Student: The target is a DUF2635 domain-containing protein from Vibrio: MNKAKTANAPKTELILAPNKGLLVRHPDGKPLSKEGEKVKRTAYWVRRLKDKSVIELEKLPEKKAVEAKTPTEDAKA

The starting antibody Fv, numbered sequentially along each chain, is: VH: EVKLEESGGGLVQPGGSMKLSCAASGFAMTVLNFDWVRQSPEKGLEWVAEIEDMMNSFATNYAESVKGRFTISRDDSRSVVYLQMNNLKPEDTGIYYCTGAGSMYWGQGTTLTVSS VL: DIVLTQSPASLAVSLGQRATISCRASESVELLNVDLMNWFQQKAGQPPKFLIYAASSLHSGVPARFSGSGSGTDFSLIIHPVEEDDTAVYFCQQVVKTPFTFGGGTKLEIK

Here is the predicted structure of the unmutated complex.
Amino acid sequence: MNKAKTANAPKTELILAPNKGLLVRHPDGKPLSKEGEKVKRTAYWVRRLKDKSVIELEKLPEKKAVEAKTPTEDAKA
Amino acid sequence: EVKLEESGGGLVQPGGSMKLSCAASGFAMTVLNFDWVRQSPEKGLEWVAEIEDMMNSFATNYAESVKGRFTISRDDSRSVVYLQMNNLKPEDTGIYYCTGAGSMYWGQGTTLTVSS
Amino acid sequence: DIVLTQSPASLAVSLGQRATISCRASESVELLNVDLMNWFQQKAGQPPKFLIYAASSLHSGVPARFSGSGSGTDFSLIIHPVEEDDTAVYFCQQVVKTPFTFGGGTKLEIK
Repeated sequence: MNKAKTANAPKTELILAPNKGLLVRHPDGKPLSKEGEKVKRTAYWVRRLKDKSVIELEKLPEKKAVEAKTPTEDAKA
Repeated sequence: EVKLEESGGGLVQPGGSMKLSCAASGFAMTVLNFDWVRQSPEKGLEWVAEIEDMMNSFATNYAESVKGRFTISRDDSRSVVYLQMNNLKPEDTGIYYCTGAGSMYWGQGTTLTVSS
Repeated sequence: DIVLTQSPASLAVSLGQRATISCRASESVELLNVDLMNWFQQKAGQPPKFLIYAASSLHSGVPARFSGSGSGTDFSLIIHPVEEDDTAVYFCQQVVKTPFTFGGGTKLEIK
């Protein structure tokens, strides 16, 4: 079998964040990051997508380096 | 560090009843679904019942072969999942496993023998 | 119900060689672009051990010589190279919809 082209669809991870206003947890009870977090494509997480307790992101948000438009540091750090 | 541990199996006559327990330590109970799966030499691995998480209103689902006789339930405050089994038949004989999070986690199993 | 048919029922493989186990589903096991097919290893006297999820994703701690492939309805578990410790029965399971059915199992022996 050939490996998936580009490999995005067969990846082992999803990037998920809680849907607005919800507290979502890993099976062990740790909170799912509100900013988003890589998780495994398990039945548990796919079920969370199905019931809409989470949303899928394209990529993890970048950490803020500097407040936008301030002259103190490069906003794109 | 999550753990599932079944108990309550034993020998029972056909037509009898038995209640299995699954102690679920280390889990955030309300966000998880749990299942019972049984295993016998004749039928292999057979899914028995599911109880869904709080988001899905703790809904239950059953294999056709046990519907009306078995009841899955949960007590999240005690971190326990139960399987009440009534009107037991020899065909219900097997090892019963508690599973969680889409069968990622399994207990060691508890054996039920229904002797005819 | 989604019927899972495993083949072969048993196989004997020489140490160091490749074992391939097939699981065919009677209908698609895809949900939200994920093939919800699990693979398990069961050694005598033990519960099933989780190996592969989402058809091809290796569970943490599982040796890299295990791999899964397939999509839709046709799936394979591949063990290469086969080691003595791999003597076990292997099961597939779909977790897309209830009843969450299992394959009949494939017994792997090292010859």

Tutor: Every structure and binding effect here is inferred by computation, not observed.

Student: The first round changes L to W at heavy position 32 and N to W at heavy 56. L32 rests against target P27 and Y44; N56 hydrogen-bonds to target D51. Would this count as affinity maturation?

Tutor: No, predicted affinity erodes, and no reliable binding pose emerges. Either tryptophan may be too bulky. The starting design remains the running best.

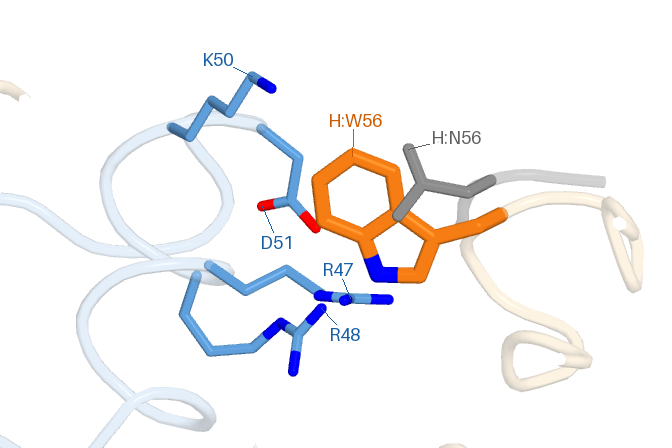
Heavy N to W at 56, overlaid on the earlier pose near target R47, R48, K50 and D51, with old side chains gray, new ones orange and target residues blue. Only one of the repeated predictions is pictured each time, with dashes for its possible hydrogen bonds; some don't hold up in repeat predictions, and the text doesn't count them.

Student: How do A to D at heavy 101 and V to I at light 95 affect recognition? A101 has no steady contact, and V95 grazes target A43.

Tutor: Predicted recognition improves greatly, making this the running best. Target R47 forms a salt bridge with D101 and a hydrogen bond with heavy N33, losing its bridges to heavy E50 and E52. I95 still only grazes A43. The new acid may suit the arginine better, though neither change is isolated.

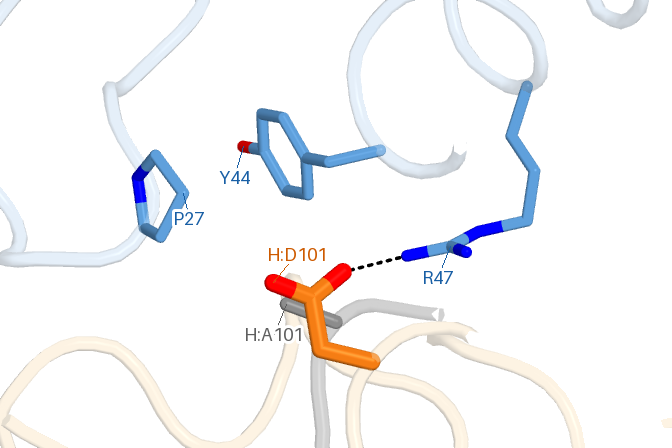
Heavy A to D at 101, with target P27, Y44 and R47.

Student: Do V to G at heavy 31 and N to Y at light 33 push affinity up or down? V31 lies against target Y44; N33 brushes target R41.

Tutor: Sharply down, in the prediction, with no dependable pose. Glycine gives up hydrophobic packing and loosens the loop, while tyrosine may crowd its neighbours.

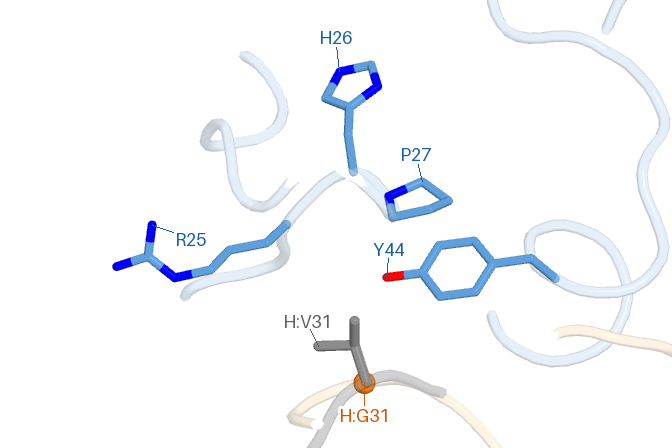
Heavy V to G at 31, with target R25, H26, P27 and Y44.

Student: Would N to H at heavy 56 and E to D at light 30 mature affinity? N56 bonds to target D51; E30 has no stable partner.

Tutor: Yes, predicted affinity rises, and both carry forward. H56 keeps the hydrogen bond and adds packing against D51, while D30 makes no lasting contact. Heavy D101 loses its salt bridge, but heavy D53 no longer sits near the like-charged D51, and light L31 and L36 gain target K50 and A43. Histidine may seat this edge better.

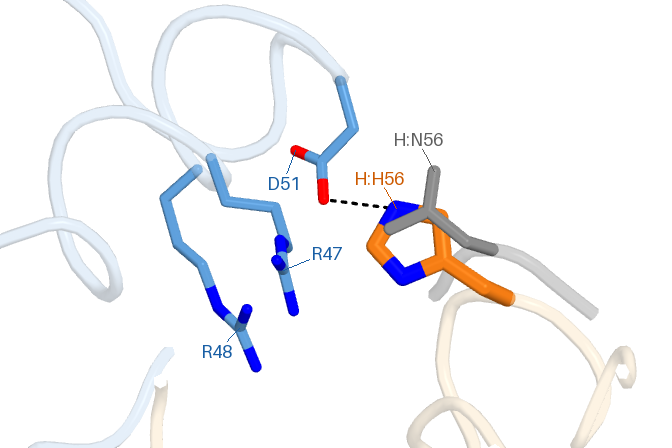
Heavy N to H at 56, with target R47, R48 and D51.

Student: What happens to recognition with V to F at heavy 31 and Y to I at light 53? V31 now contacts target R25, P27 and Y44, with a backbone hydrogen bond to R48. Y53, a framework residue, lies on target R41 and T42.

Tutor: Modelled recognition suffers badly, and no convincing pose appears. Phenylalanine may overfill valine's space, or isoleucine may miss tyrosine's broad, flat contact.

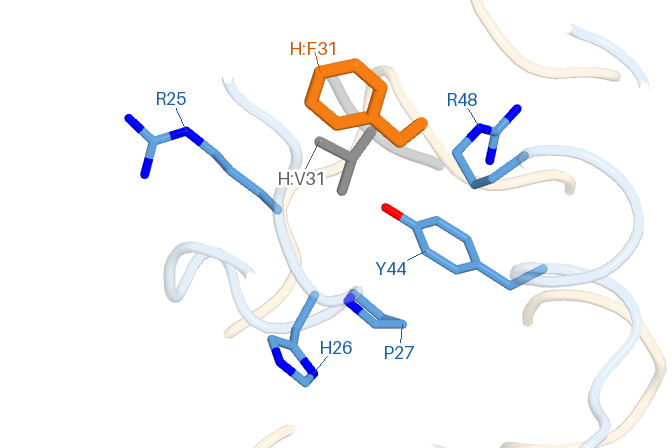
Heavy V to F at 31, with target R25, H26, P27, Y44 and R48.

Student: Which way does affinity go with H back to N at heavy 56 and S to N at heavy 57? H56 bonds to and presses against target D51; S57 has no steady contact.

Tutor: Down, as computed. N56 keeps only the hydrogen bond, and N57 finds no partner. Heavy D101's bridge returns, but so does the like-charge pairing of heavy D53 with D51, and the newly gained light-chain contacts go. This mirrors the earlier gain, suggesting histidine is preferred.

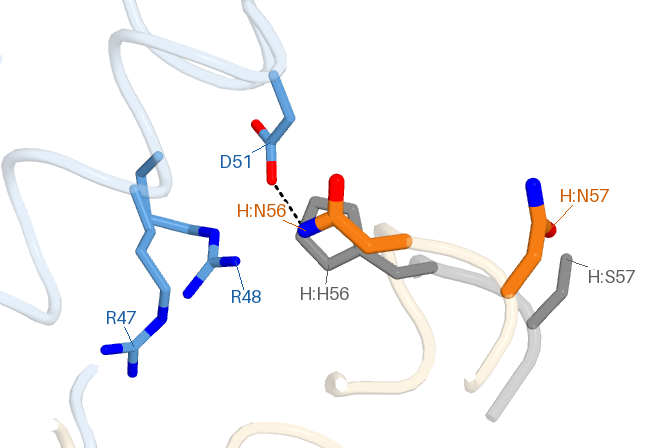
Heavy H to N at 56 and S to N at 57, with target R47, R48 and D51.

Student: Are N to Y at heavy 33 and L to F at light 31 maturing changes? N33 now skims target R47; L31 sits against target V46 and K50.

Tutor: No, expected affinity erodes severely. Y33 packs against R47 and F31 retains leucine's partners, but the pose shifts, pulling light L32 off K50 and light L36 off target A43. The rings probably fit only by displacing the binder.

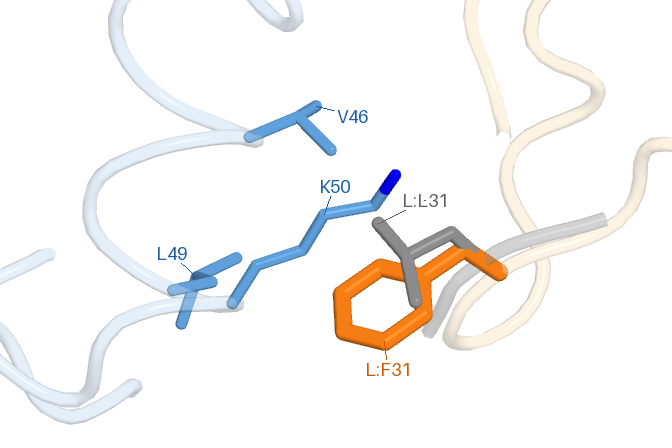
Light L to F at 31, with the old binder overlaid on the new pose, beside target V46, L49 and K50.

Student: Could you explain how L to P at light 31 and D to N at light 35 affect recognition? L31 covers target V46 and K50; D35 has no regular partner.

Tutor: Recognition is predicted to suffer greatly, leaving no trustworthy pose. Proline could distort the loop and sacrifice leucine's packing, though losing the charge at 35 may also matter.

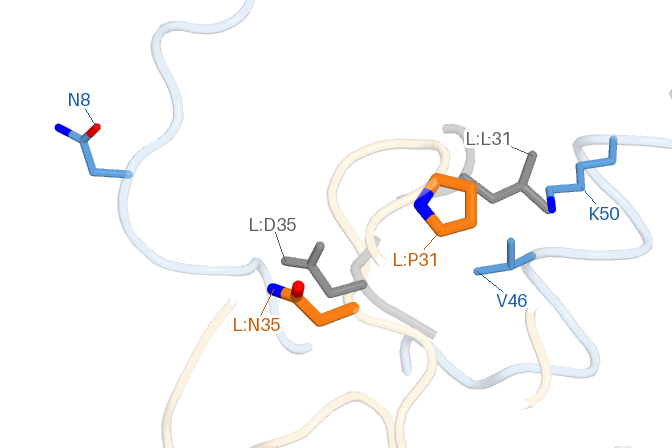
Light L to P at 31 and D to N at 35, with target N8, V46 and K50.

Student: Is it up or down for V to T at light 34 and M to F at light 37? V34 touches target V46; M37 makes no steady contact.

Tutor: Up, by prediction, and this becomes the running best. T34 keeps V46 and both packs against and hydrogen-bonds to target R41. Light I95 gains a backbone hydrogen bond with target R47. Threonine plausibly suits this partly polar spot by adding a hydroxyl to valine's shape, though F37, still without steady contact, could help indirectly.

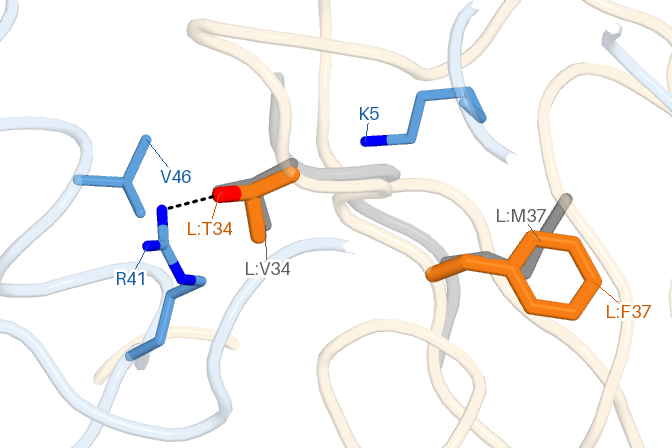
Light V to T at 34 and M to F at 37, with target K5, R41 and V46.

Student: Would E to K at heavy 52 and M to Q at heavy 104 mature affinity? Neither now has a steady target contact.

Tutor: No, predicted affinity stays about flat, so neither is kept. Heavy H56 loses its packing on target D51, but neither new residue engages the target, which may explain why even a charge reversal is tolerated.

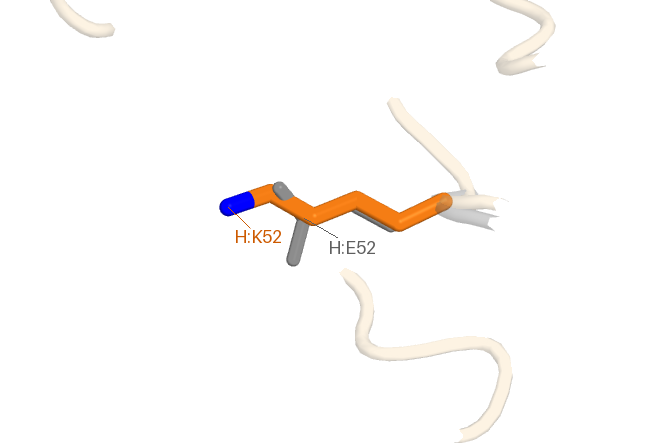
Heavy E to K at 52, with no target residue near enough to draw.

Student: How does recognition respond to L to W at light 31 and Y to K at light 53? L31 meets target V46 and K50; Y53 meets target R41 and T42.

Tutor: It suffers heavily in the model, with no credible pose. Tryptophan may be oversized, and lysine would bring positive charge toward R41.

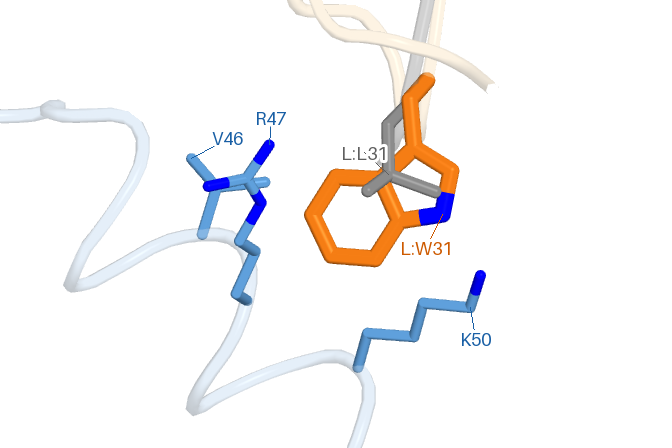
Light L to W at 31, overlaid on the earlier pose, with target V46, R47 and K50.

Student: In your opinion, do G to L at heavy 102 and D to N at light 30 raise or lower affinity? Neither has a lasting contact.

Tutor: Neither direction, the prediction suggests, so the running best stands. L102 reaches target A43 and R47, N30 stays unengaged, and heavy H56 loses its packing on target D51. The gain and loss may cancel.

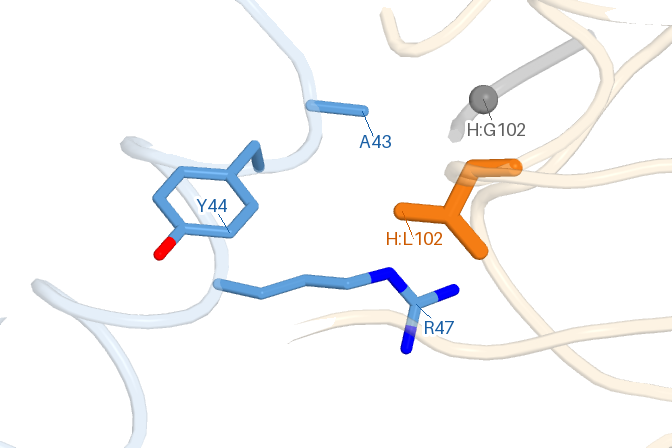
Heavy G to L at 102, with target A43, Y44 and R47.

Student: Would D to G at light 30 and N to Q at light 33 be maturing changes? D30 has no steady partner; N33 grazes target P10 and R41.

Tutor: No, computed affinity stays roughly level, and neither is retained. G30 finds no partner and Q33 just brushes R41. Both positions appear peripheral.

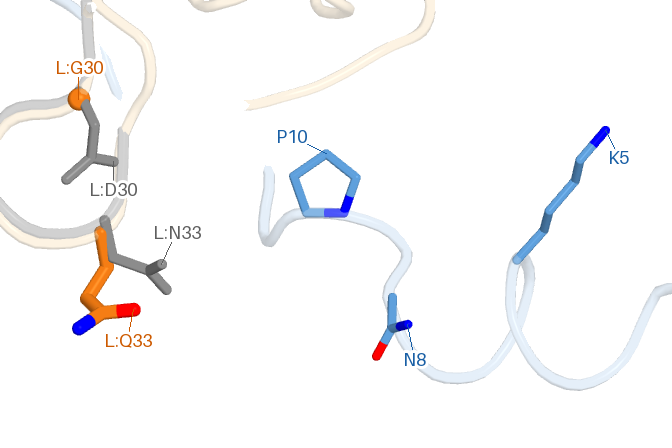
Light N to Q at 33 and D to G at 30, with target K5, N8 and P10.

Student: What about recognition with L to D at heavy 32 and D to T at heavy 101? L32 rests on target P27 and Y44, which D101 only skims.

Tutor: Predicted recognition suffers. D32 loses both contacts, and T101 barely reaches P27. A charged side chain is probably a poor match for those rings, although removing the acid at 101 may contribute.

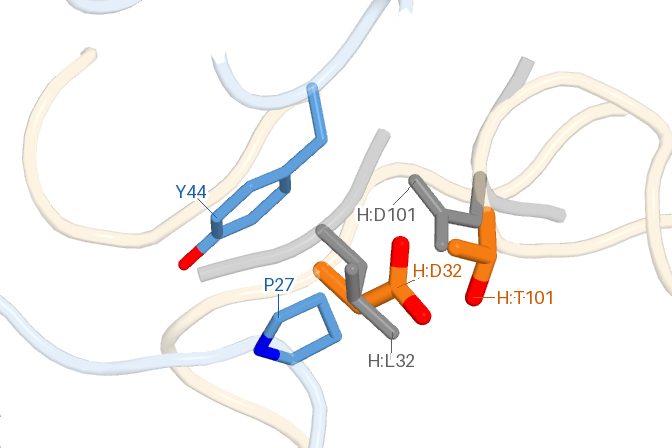
Heavy L to D at 32 and D to T at 101, with target P27 and Y44.

Student: Do D to S at heavy 101 and G to R at heavy 102 move affinity up or down? D101 grazes target P27 and Y44; G102 has no steady contact.

Tutor: Far down, as modelled. S101 brushes Y44, while R102 packs against target A43 and R47, putting like charges together. Heavy E52 and D53 gain bridges to R47, but heavy V31 loses its backbone bond to target R48, and heavy M55 leaves target S53. Since leucine is tolerated at 102, repulsion is a plausible cause, alongside the lost acid.

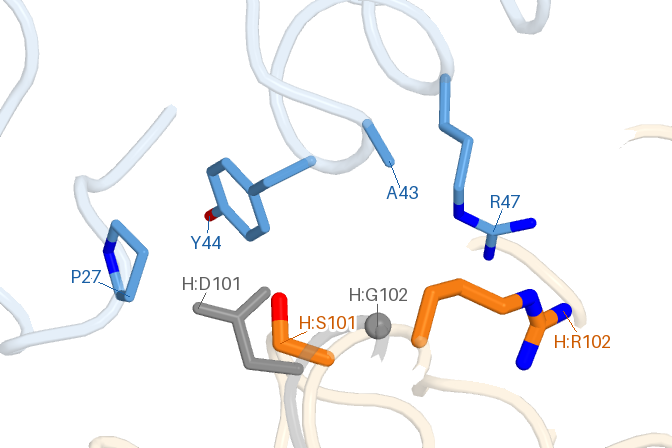
Heavy G to R at 102 and D to S at 101, with target P27, A43, Y44 and R47.

Student: Which design is best overall?

Tutor: The one from round nine, predicted to bind far better than the start. It carries heavy H56 and D101 and light D30, T34, F37 and I95: VH: EVKLEESGGGLVQPGGSMKLSCAASGFAMTVLNFDWVRQSPEKGLEWVAEIEDMMHSFATNYAESVKGRFTISRDDSRSVVYLQMNNLKPEDTGIYYCTGDGSMYWGQGTTLTVSS VL: DIVLTQSPASLAVSLGQRATISCRASESVDLLNTDLFNWFQQKAGQPPKFLIYAASSLHSGVPARFSGSGSGTDFSLIIHPVEEDDTAVYFCQQIVKTPFTFGGGTKLEIK

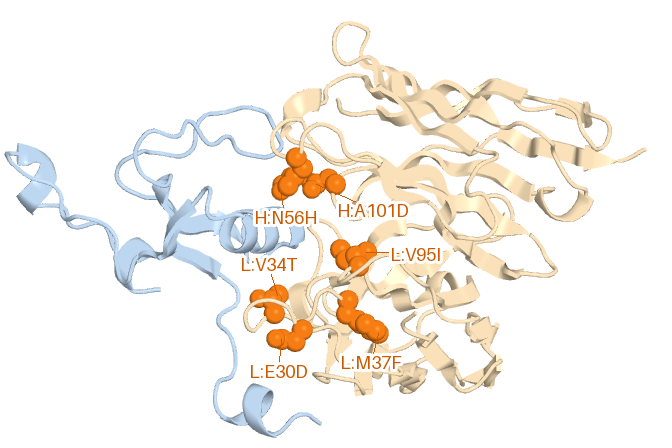
The final complex, with the target pale blue, the binder pale orange and side chains differing from the start as orange spheres.

Student: What does this target want from a binder?

Tutor: The predictions favor modest aliphatic side chains: heavy V31 and L32 against target P27 and Y44, and light L31, L32 and L36 along the target helix at A43, V46, L49 and K50. Around target R41, they favor light Y53's ring and light T34's hydroxyl. Heavy D53 supplies an acid for target R48, while heavy H56 hydrogen-bonds to target D51, with heavy M55 packing alongside. Heavy D101 belongs to the largest gain, though its salt bridge does not persist.

They disfavor large aromatics at heavy 31 to 33 and light 31, shrinking or charging the hydrophobic anchors, replacing light Y53, and arginine beside target R47. Because the changes come in pairs, each individual preference remains an inference.